Fitting an antibody to a KTSC domain

How does an antibody grip a surface where oily and aromatic side chains sit among charged and polar ones? Covering the first kind releases water favorably, while covering the second costs energy unless the binder supplies new partners. That is the problem posed by this site on a KTSC domain-containing protein from Salsuginibacillus.

Target sequence: MNQNYEPMGSSQIQEVKYDKRTRTLYVKMKNGKTYIHYDVPELEHVSLQSNSEQENYYLTHIYDSYRMRTIEP

Starting antibody Fv: VH: EVQLVESGGGLVQPGGSLRLSCAASGFTFSVIIDHWVRQAPGKGLEWVAYINNYSGEAYYADSVKGRFTISADTSKNTAYLQMNSLRAEDTAVYYCARTVYTLDDDPQIHVYWGQGTLVTVSS VL: DIQMTQSPSSLSASVGDRVTITCRASQSISWALAWYQQKPGKAPKLLIYSADTLASGVPSRFSGSRSGTDFTLTISSLQPEDFATYYCQQRWRYSPYTFGQGTKVEIK

Folding the sequences together gives this model.
């Protein structure tokens, strides 16, 4: 399932996956819910990966800025 | 429960300075952005500044850039707006607002607002 | 700065009417748009974020939509408590969080 997910250094985010072909960001939460963000530039994903406060970066730069859908556990 | 209380408003002459404070209470949050938003009498909302409380990253409206400084003291759960070189067009009710991200069982964003504090810049 | 052009500036409507308010961004903001309600003498209240996501506790008669840089707030059946001024706000990172000019919704 999550073979390309990258662990986040945050207390609430379990893993992050980015599909370069579809420009889709998948954010898996520790509670089992997955947020899906569409049309996310690859550079945004790189910035998320490299940020020292990754949960803060996600919430303040991505969460309410890109089209979002959720998958319940 | 989160409450925000502004203080520090008042009457000041053009060219003067004021420091606004926004004291927050009821804190259970991990990610917070503090904002200042103003509303001139009878006018619409104008965003002034925000600060990310963890990174210290701050942004300003062009109308206040170089004159206003937003800051936060996380140990006191308080945000500040230092206003220098005040002009008549800065006259407004100043609201502090806080964006809080919740990621638990029901993740969402919340925006909390204070009651506003009046700043009047007049000779 | 990103300009938000909100229309109309005011409208009159009856209870039960469908009300539509629009905002246009001067450049792409993706989905980073919020809608607020403000009643006289009160601080604003968040209604919608991410263009179409309803904030906690907001009645389902409120909805938002996006078409490119055009954003719409819809109230499907206006209630007495909905008479207020509505603002859009772009929340695009790396830029100021600009408000639209506001739309006053009045009882006909």
């Amino acid at each position: 399932m999550n073979q390309n997910y990258e662990p986040m250094g945050s207390s609430q985010i379990q893993e992050v996956k980015y599909d370069k072909r579809t420009r889709t960001l998948y954010v898996k939460m520790k509670n089992g819910k997955t947020y899906i963000h569409y049309d996310v530039p690859e550079l945004e994903h790189v910035s998320l990966q490299s940020n020292s406060e990754q949960e803060n970066y996600y919430l303040t730069h991505i969460y309410d800025s890109y089209r979002m859908r959720t998958i319940e556990p | 429960e989160v409450q925000l209380v502004e203080s520090g408003g008042g009457l000041v002459q053009p060219g003067g300075s004021l420091r606004l404070s926004c004291a927050a209470s009821g804190f259970t949050f991990s990610v917070i952005i503090d904002h200042w938003v103003r509303q001139a009498p009878g006018k619409g909302l104008e965003w002034v500044a925000y600060i990310n409380n963890y990174s210290g990253e701050a942004y300003y409206a062009d109308s206040v850039k170089g004159r206003f400084t937003i800051s936060a003291d996380t140990s006191k759960n308080t945000a500040y707006l230092q206003m220098n070189s005040l002009r008549a067009e800065d006259t407004a009710v100043y609201y502090c607002a806080r964006t809080v991200y919740t990621l638990d069982d029901d993740p969402q964003i919340h925006v909390y607002w204070g009651q506003g504090t009046l700043v009047t810049v007049s000779s | 700065d990103i300009q938000m052009t909100q229309s109309p500036s005011s409208l009159s409507a009856s209870v039960g009417d469908r009300v539509t308010i629009t905002c246009r961004a001067s450049q792409s903001i993706s989905w980073a748009l919020a809608w607020y309600q403000q009643k006289p003498g009160k601080a604003p209240k968040l209604l919608i974020y991410s263009a179409d996501t309803l904030a906690s506790g907001v009645p389902s008669r409120f909805s938002g939509s996006r078409s490119g840089t055009d954003f719409t707030l819809t109230i499907s059946s206006l209630q007495p408590e909905d008479f207020a001024t509505y603002y859009c706000q772009q929340r695009w990172r790396y830029s100021p969080y600009t408000f639209g000019q506001g739309t006053k919704v009045e009882i006909k």

Every structure and every effect on binding here is computed, reflecting a prediction model's view of the interface rather than a measurement. Numbering runs sequentially along each chain, not by an antibody scheme. Binder residues are labelled heavy-chain or light-chain, and each design is built from the best so far, the incumbent.

1. Heavy-chain N52->D, assessed against the target, shows essentially no change in predicted affinity. The asparagine in CDR-H2 hydrogen-bonds to target N56, whereas aspartate, similar in shape but charged, only grazes target T60. Elsewhere, heavy-chain D106 gains a salt bridge to target K33 and heavy-chain L103 leaves target M29, so gains and losses may cancel. The starting design remains the incumbent.

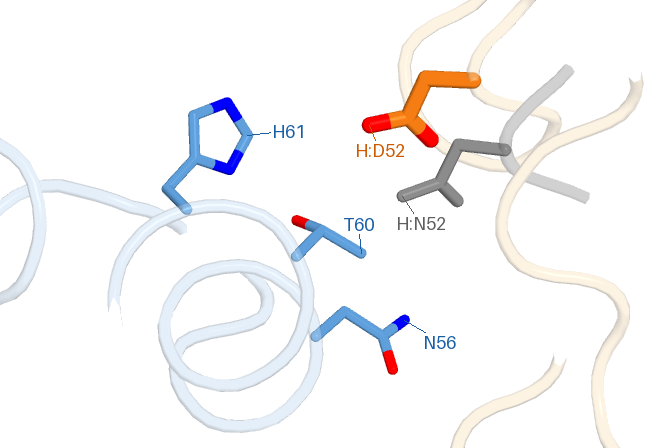
Heavy-chain N52->D, with the old side chain in gray, the new one in orange, and target N56, T60 and H61 in blue. Dashes in these pictures mark polar contacts in a single prediction; a bond that most other predictions lack is treated as absent in the text.

2. Now, when it comes to heavy-chain L103->I with light-chain S30->N, predicted binding gets better. In CDR-H3, isoleucine keeps leucine's contacts with target M29, E55 and L59 and adds Q12 and Y58. In CDR-L1, asparagine trades serine's hydrogen bond to the target S65 backbone for packing against S65 and Y66. The pose shifts, and heavy-chain D106 pairs with target K33. A closer fit is a plausible cause, though neither replacement can be credited alone. Both enter the new incumbent.

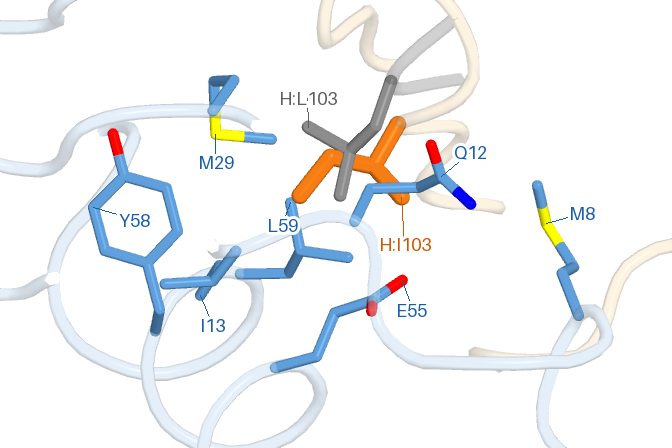
Heavy-chain L103->I among target Q12, M29, E55, Y58 and L59.

3. The prediction is that light-chain S50->L with light-chain Y94->N leaves binding about unchanged. Leucine in CDR-L2 gives up serine's hydrogen bond to the target D64 backbone but spreads across D64, S65 and Y66. The smaller asparagine in CDR-L3 loses most of tyrosine's contact with target H61, and light-chain W31 leaves target Y66. The new packing may offset these losses. Neither replacement is kept.

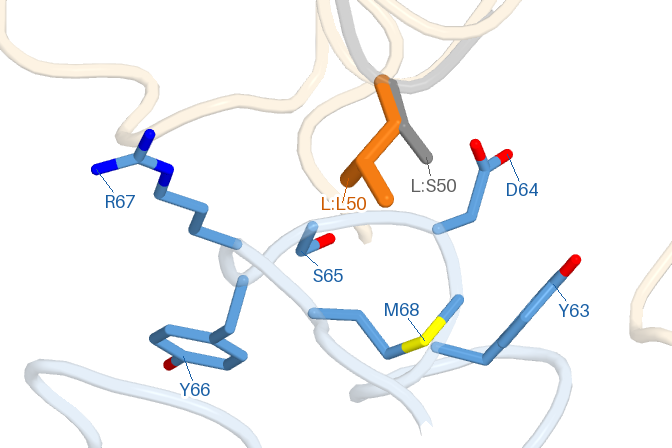
Light-chain S50->L beside the target stretch from Y63 to M68.

4. With heavy-chain S30->N, modelled affinity holds. This CDR-H1 serine only brushes target E6, P7 and M8, and asparagine finds no lasting partner, although light-chain Y49 picks up target Y63. The position seems too peripheral for this polar exchange to matter, and the incumbent stands.

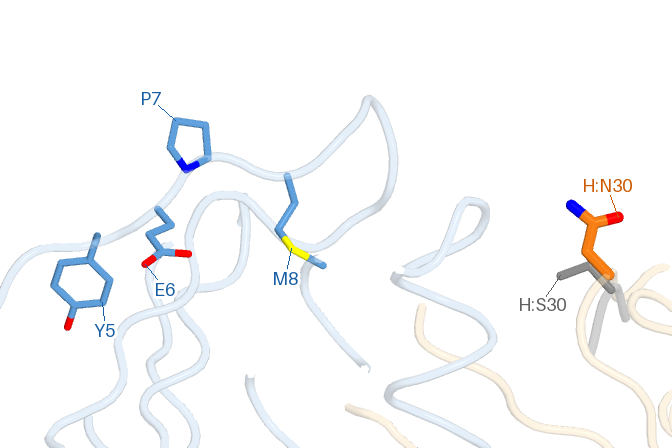
Heavy-chain S30->N near target Y5, E6, P7 and M8.

5. Heavy-chain I33->E, compared with the incumbent, is predicted to preserve affinity. Both side chains rest against target T60 from CDR-H1, glutamate perhaps using its carbon stem. Light-chain R93 exchanges its bonds to target E44 and Y66 for contact with T60, while light-chain Y94 leaves target H61 and hydrogen-bonds to E44. The rearrangement brings no clear advantage, so isoleucine stays.

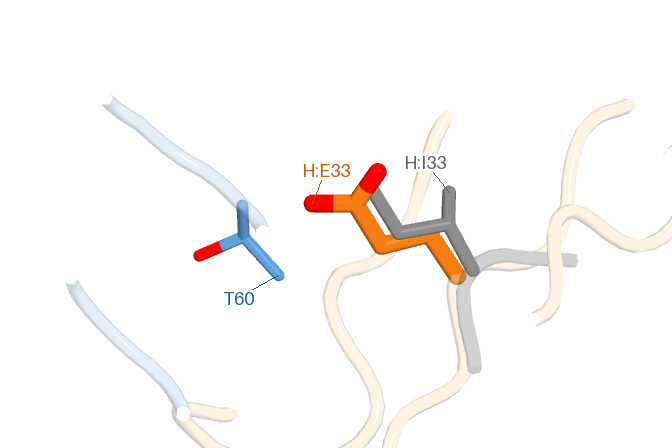
Heavy-chain I33->E next to target T60.

6. The variant combining heavy-chain Y101->G and light-chain D52->Y shows a loss in predicted affinity. The CDR-H3 tyrosine covers target L59 and T60, while glycine scarcely reaches L59. In CDR-L2, the new tyrosine turns a glancing contact with target R67 into packing and bonds to the M68 backbone. The pose shifts, and heavy-chain I109 leaves target D64. Removing a ring and loosening the loop may outweigh the gains, but the two effects are not separated. The incumbent stays.

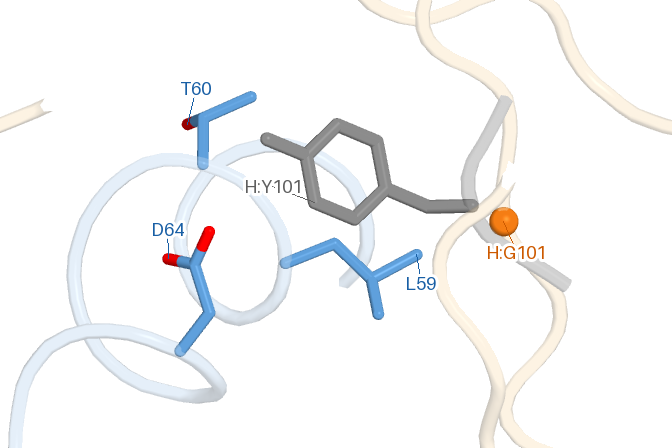
Heavy-chain Y101->G with target L59, T60 and D64.

7. When it comes to heavy-chain N53->D with light-chain A32->Y, predicted binding gets far worse. The CDR-H2 asparagine has no consistent target partner, while the CDR-L1 alanine sits against target S65. The variant cannot be placed reliably on the target, so there are no new contacts to read. Crowding by the much larger tyrosine is a reasonable suspicion, though the added charge could also contribute. Both are dropped.

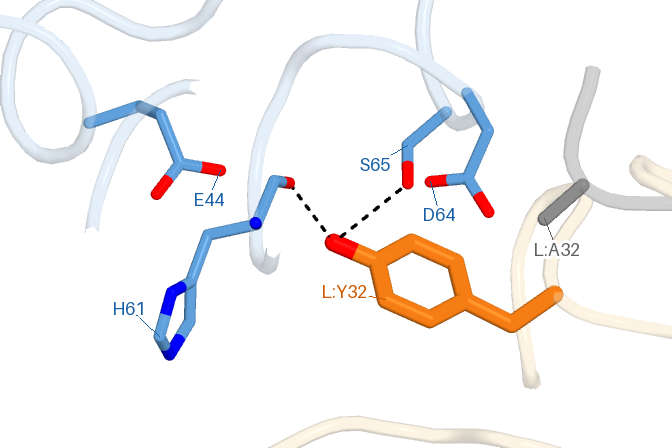
Light-chain A32->Y with target E44, H61, D64 and S65.

8. The expectation is that light-chain I29->V leaves binding unchanged. Valine is one carbon shorter than isoleucine, and either makes only marginal contact with target S65 from CDR-L1. Little changes at the interface, and the incumbent is retained.

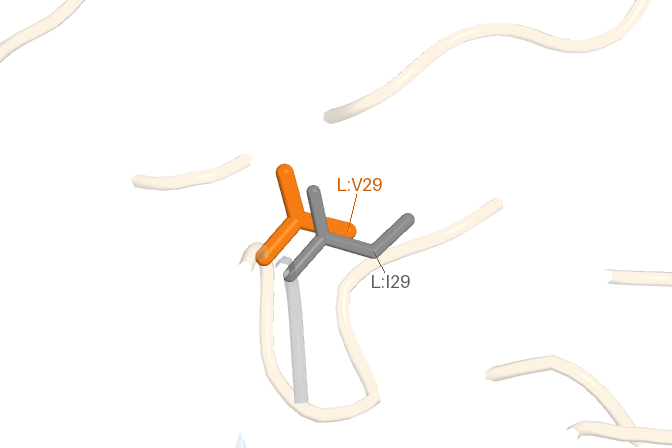
Light-chain I29->V, with no target residue close enough to draw.

9. As a result of heavy-chain Y101->N and heavy-chain D106->F, computed affinity falls sharply. Asparagine keeps target L59 but loses T60. Phenylalanine forfeits the salt bridge to target K33 and merely skims N31, K33 and Y35. Between them in CDR-H3, heavy-chain I103 loses target E55. As in design 6, removing the tyrosine accompanies a setback, which suggests its ring matters without isolating it. Neither replacement is carried forward.

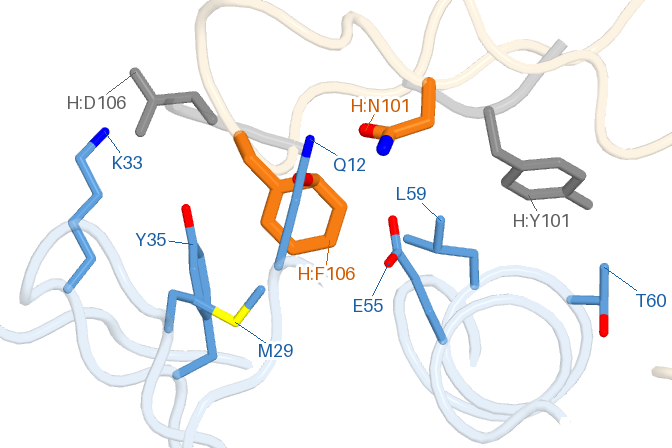
Heavy-chain Y101->N and D106->F with target K33, Y35, E55, L59 and T60.

10. Light-chain R93->K is predicted to match the incumbent's affinity. Lysine in CDR-L3 reproduces arginine's salt bridge to target E44, its contact with H61 and its hydrogen bond to Y66, losing only some packing against E44. One long, positive side chain apparently stands in for another. Arginine stays.

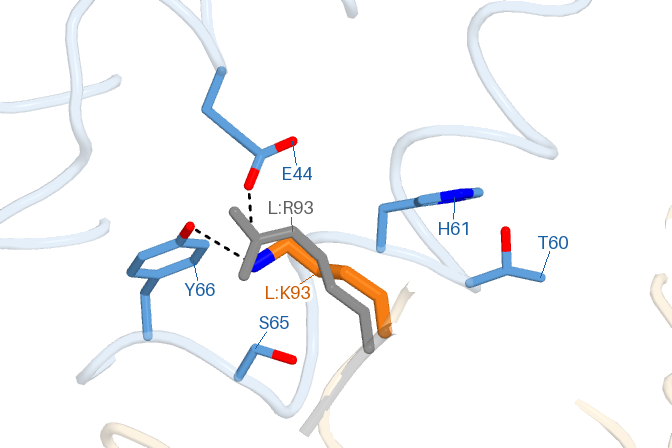
Light-chain R93->K facing target E44, H61 and Y66.

11. Heavy-chain P107->I, assessed against the target, shows a gain in predicted affinity. The CDR-H3 proline contacts target Y35 and Y63, and its backbone hydrogen-bonds to Y63. Isoleucine keeps all this, reaches target Y58 and L59, and adds a backbone hydrogen bond to Y35. It probably fills this hydrophobic patch better, and it offers the backbone NH that proline lacks. Light-chain Y49 also meets target Y63 and light-chain R93 bonds to the target H61 backbone, although heavy-chain D106 now lies near the like-charged target E72. This becomes the incumbent.

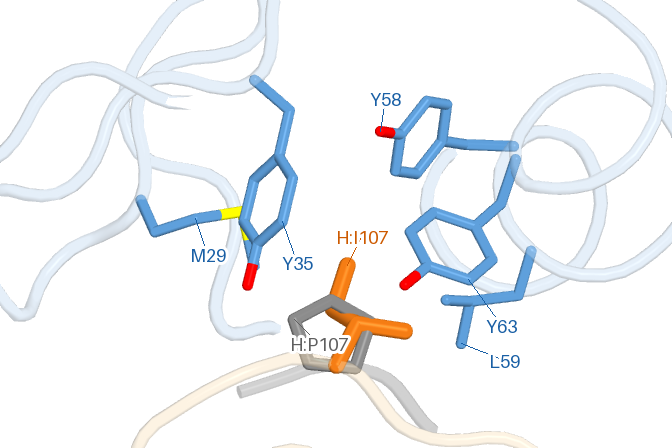
Heavy-chain P107->I among target M29, Y35, Y58, L59 and Y63.

12. As for heavy-chain D106->S, modelled binding stays where it was. Serine still lies against target K33, but loses both the salt bridge to it and the repulsion from target E72. Removing an attraction and a repulsion together may leave little net change. Aspartate is retained.

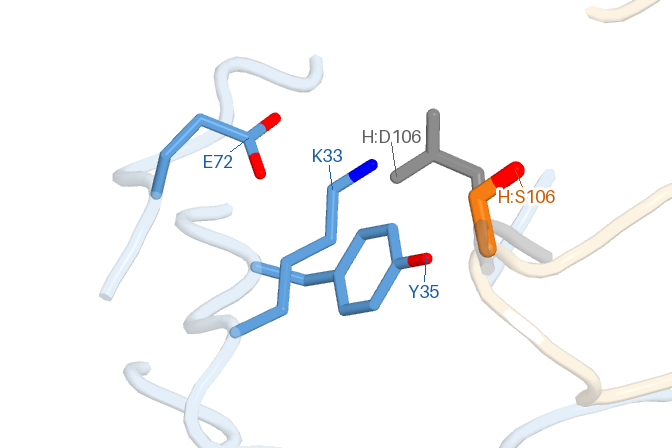
Heavy-chain D106->S near target K33, Y35 and E72.

13. The computed verdict is that light-chain W31->Y leaves binding much the same. Either aromatic ring in CDR-L1 lies against target Y66 and R67, and the backbone-to-backbone hydrogen bond with target S65 survives. The smaller ring seems sufficient but no better, so tryptophan stays.

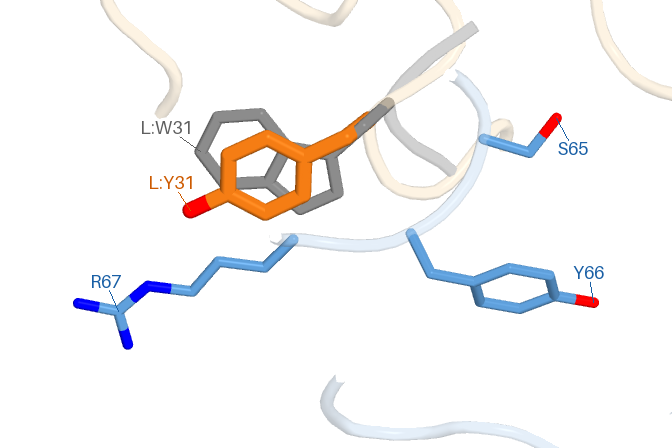
Light-chain W31->Y alongside target S65, Y66 and R67.

14. After light-chain R93->S, predicted affinity holds. Serine keeps contact with target H61 but loses the salt bridge to E44 and the hydrogen bonds to Y66 and the H61 backbone. Light-chain Y49 also leaves target Y63. The contacts do not explain this tolerance, though such polar bonds may barely repay the cost of displacing water. The incumbent stands.

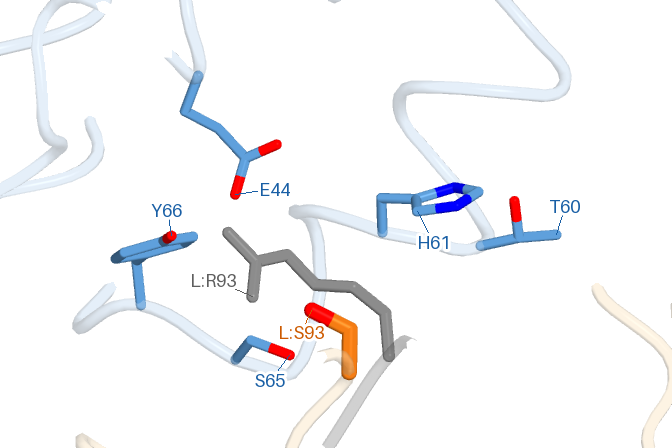
Light-chain R93->S with target E44, H61 and Y66.

15. Heavy-chain N52->I with heavy-chain D106->S, compared with the incumbent, is predicted to preserve affinity. Isoleucine swaps the hydrogen bond to target N56 for packing against T60. Serine again sheds both charge interactions, this time only grazing target K33 and Y35, and light-chain N30 loses target S65. The trades appear roughly even, and neither replacement is adopted.

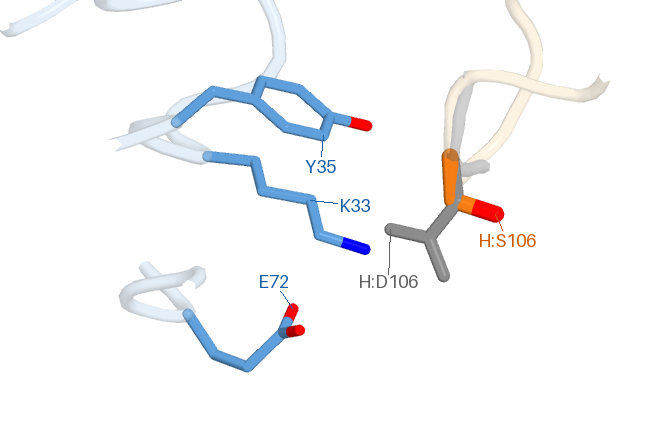
Heavy-chain D106->S beside target K33, Y35 and E72.

16. Heavy-chain N52->I on its own shows no appreciable change in predicted affinity. Contact with target T60 again takes the place of the bond to N56, and heavy-chain I103 loses target M29. Together with design 1, this suggests that the hydrogen bond is dispensable. The incumbent keeps its asparagine.

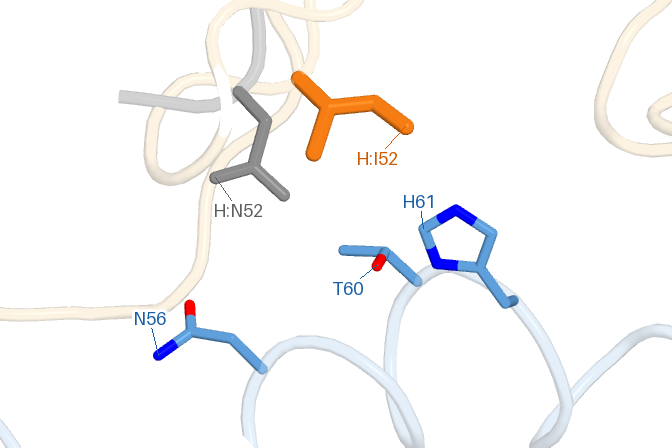
Heavy-chain N52->I near target N56, T60 and H61.

17. When it comes to light-chain N30->T, predicted binding gets worse. Threonine exchanges asparagine's packing against target S65 and Y66 for a hydrogen bond to the S65 backbone, like the original serine. Light-chain Y49 gains a hydrogen bond to target Y63, but heavy-chain V31 and N52 lose target N56, and heavy-chain I103 loses target M29. Some of these losses are tolerated in design 16, so the local packing may be what matters. Asparagine stays.

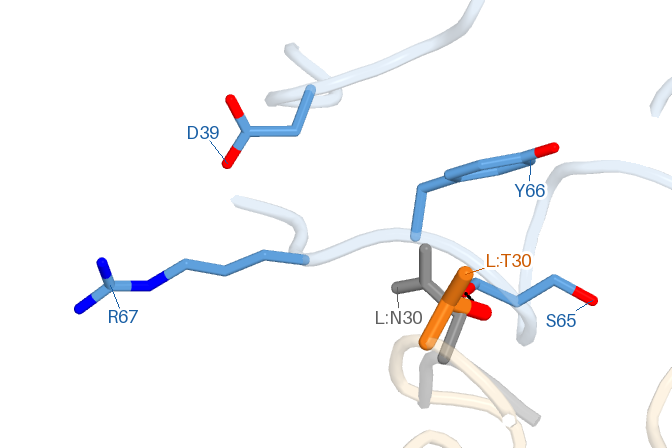
Light-chain N30->T with target D39, S65, Y66 and R67.

The overall best is design 11, which carries heavy-chain L103->I, heavy-chain P107->I and light-chain S30->N. Its interface is modelled with confidence, and it is predicted to bind far better than the start.

Final sequence: VH: EVQLVESGGGLVQPGGSLRLSCAASGFTFSVIIDHWVRQAPGKGLEWVAYINNYSGEAYYADSVKGRFTISADTSKNTAYLQMNSLRAEDTAVYYCARTVYTIDDDIQIHVYWGQGTLVTVSS VL: DIQMTQSPSSLSASVGDRVTITCRASQSINWALAWYQQKPGKAPKLLIYSADTLASGVPSRFSGSRSGTDFTLTISSLQPEDFATYYCQQRWRYSPYTFGQGTKVEIK

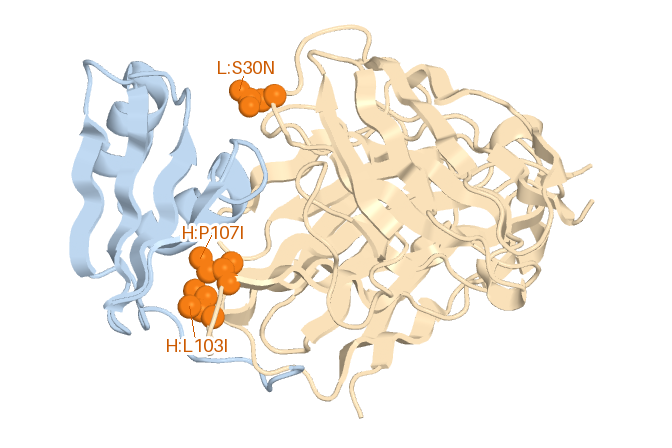
The final complex, with the target in pale blue, the binder in pale orange, and side chains that differ from the start as orange spheres.

For this target, the predictions favor a CDR-H3 that covers target M29, Y35, Y58, L59 and Y63 with hydrophobic side chains. The clearest case is isoleucine at heavy-chain 107, which combines packing with backbone hydrogen bonds. Isoleucine at heavy-chain 103 and tyrosine at heavy-chain 101 also look favorable, though their evidence comes from paired replacements. Along target D64 to R67, the predictions favor asparagine over threonine at light-chain 30 and accept either tryptophan or tyrosine at light-chain 31. Light-chain R91 and W92 also engage this stretch but are untested.

Several polar contacts look negotiable, since heavy-chain 52 accepts aspartate or isoleucine, and heavy-chain 106 and light-chain 93 each accept serine. The combinations to avoid are those that shrink heavy-chain Y101 while adding an aromatic ring at heavy-chain 106 or light-chain 52, and tyrosine at light-chain 32 alongside aspartate at heavy-chain 53. Overall, the predictions favor close packing more consistently than extra side-chain hydrogen bonds or salt bridges.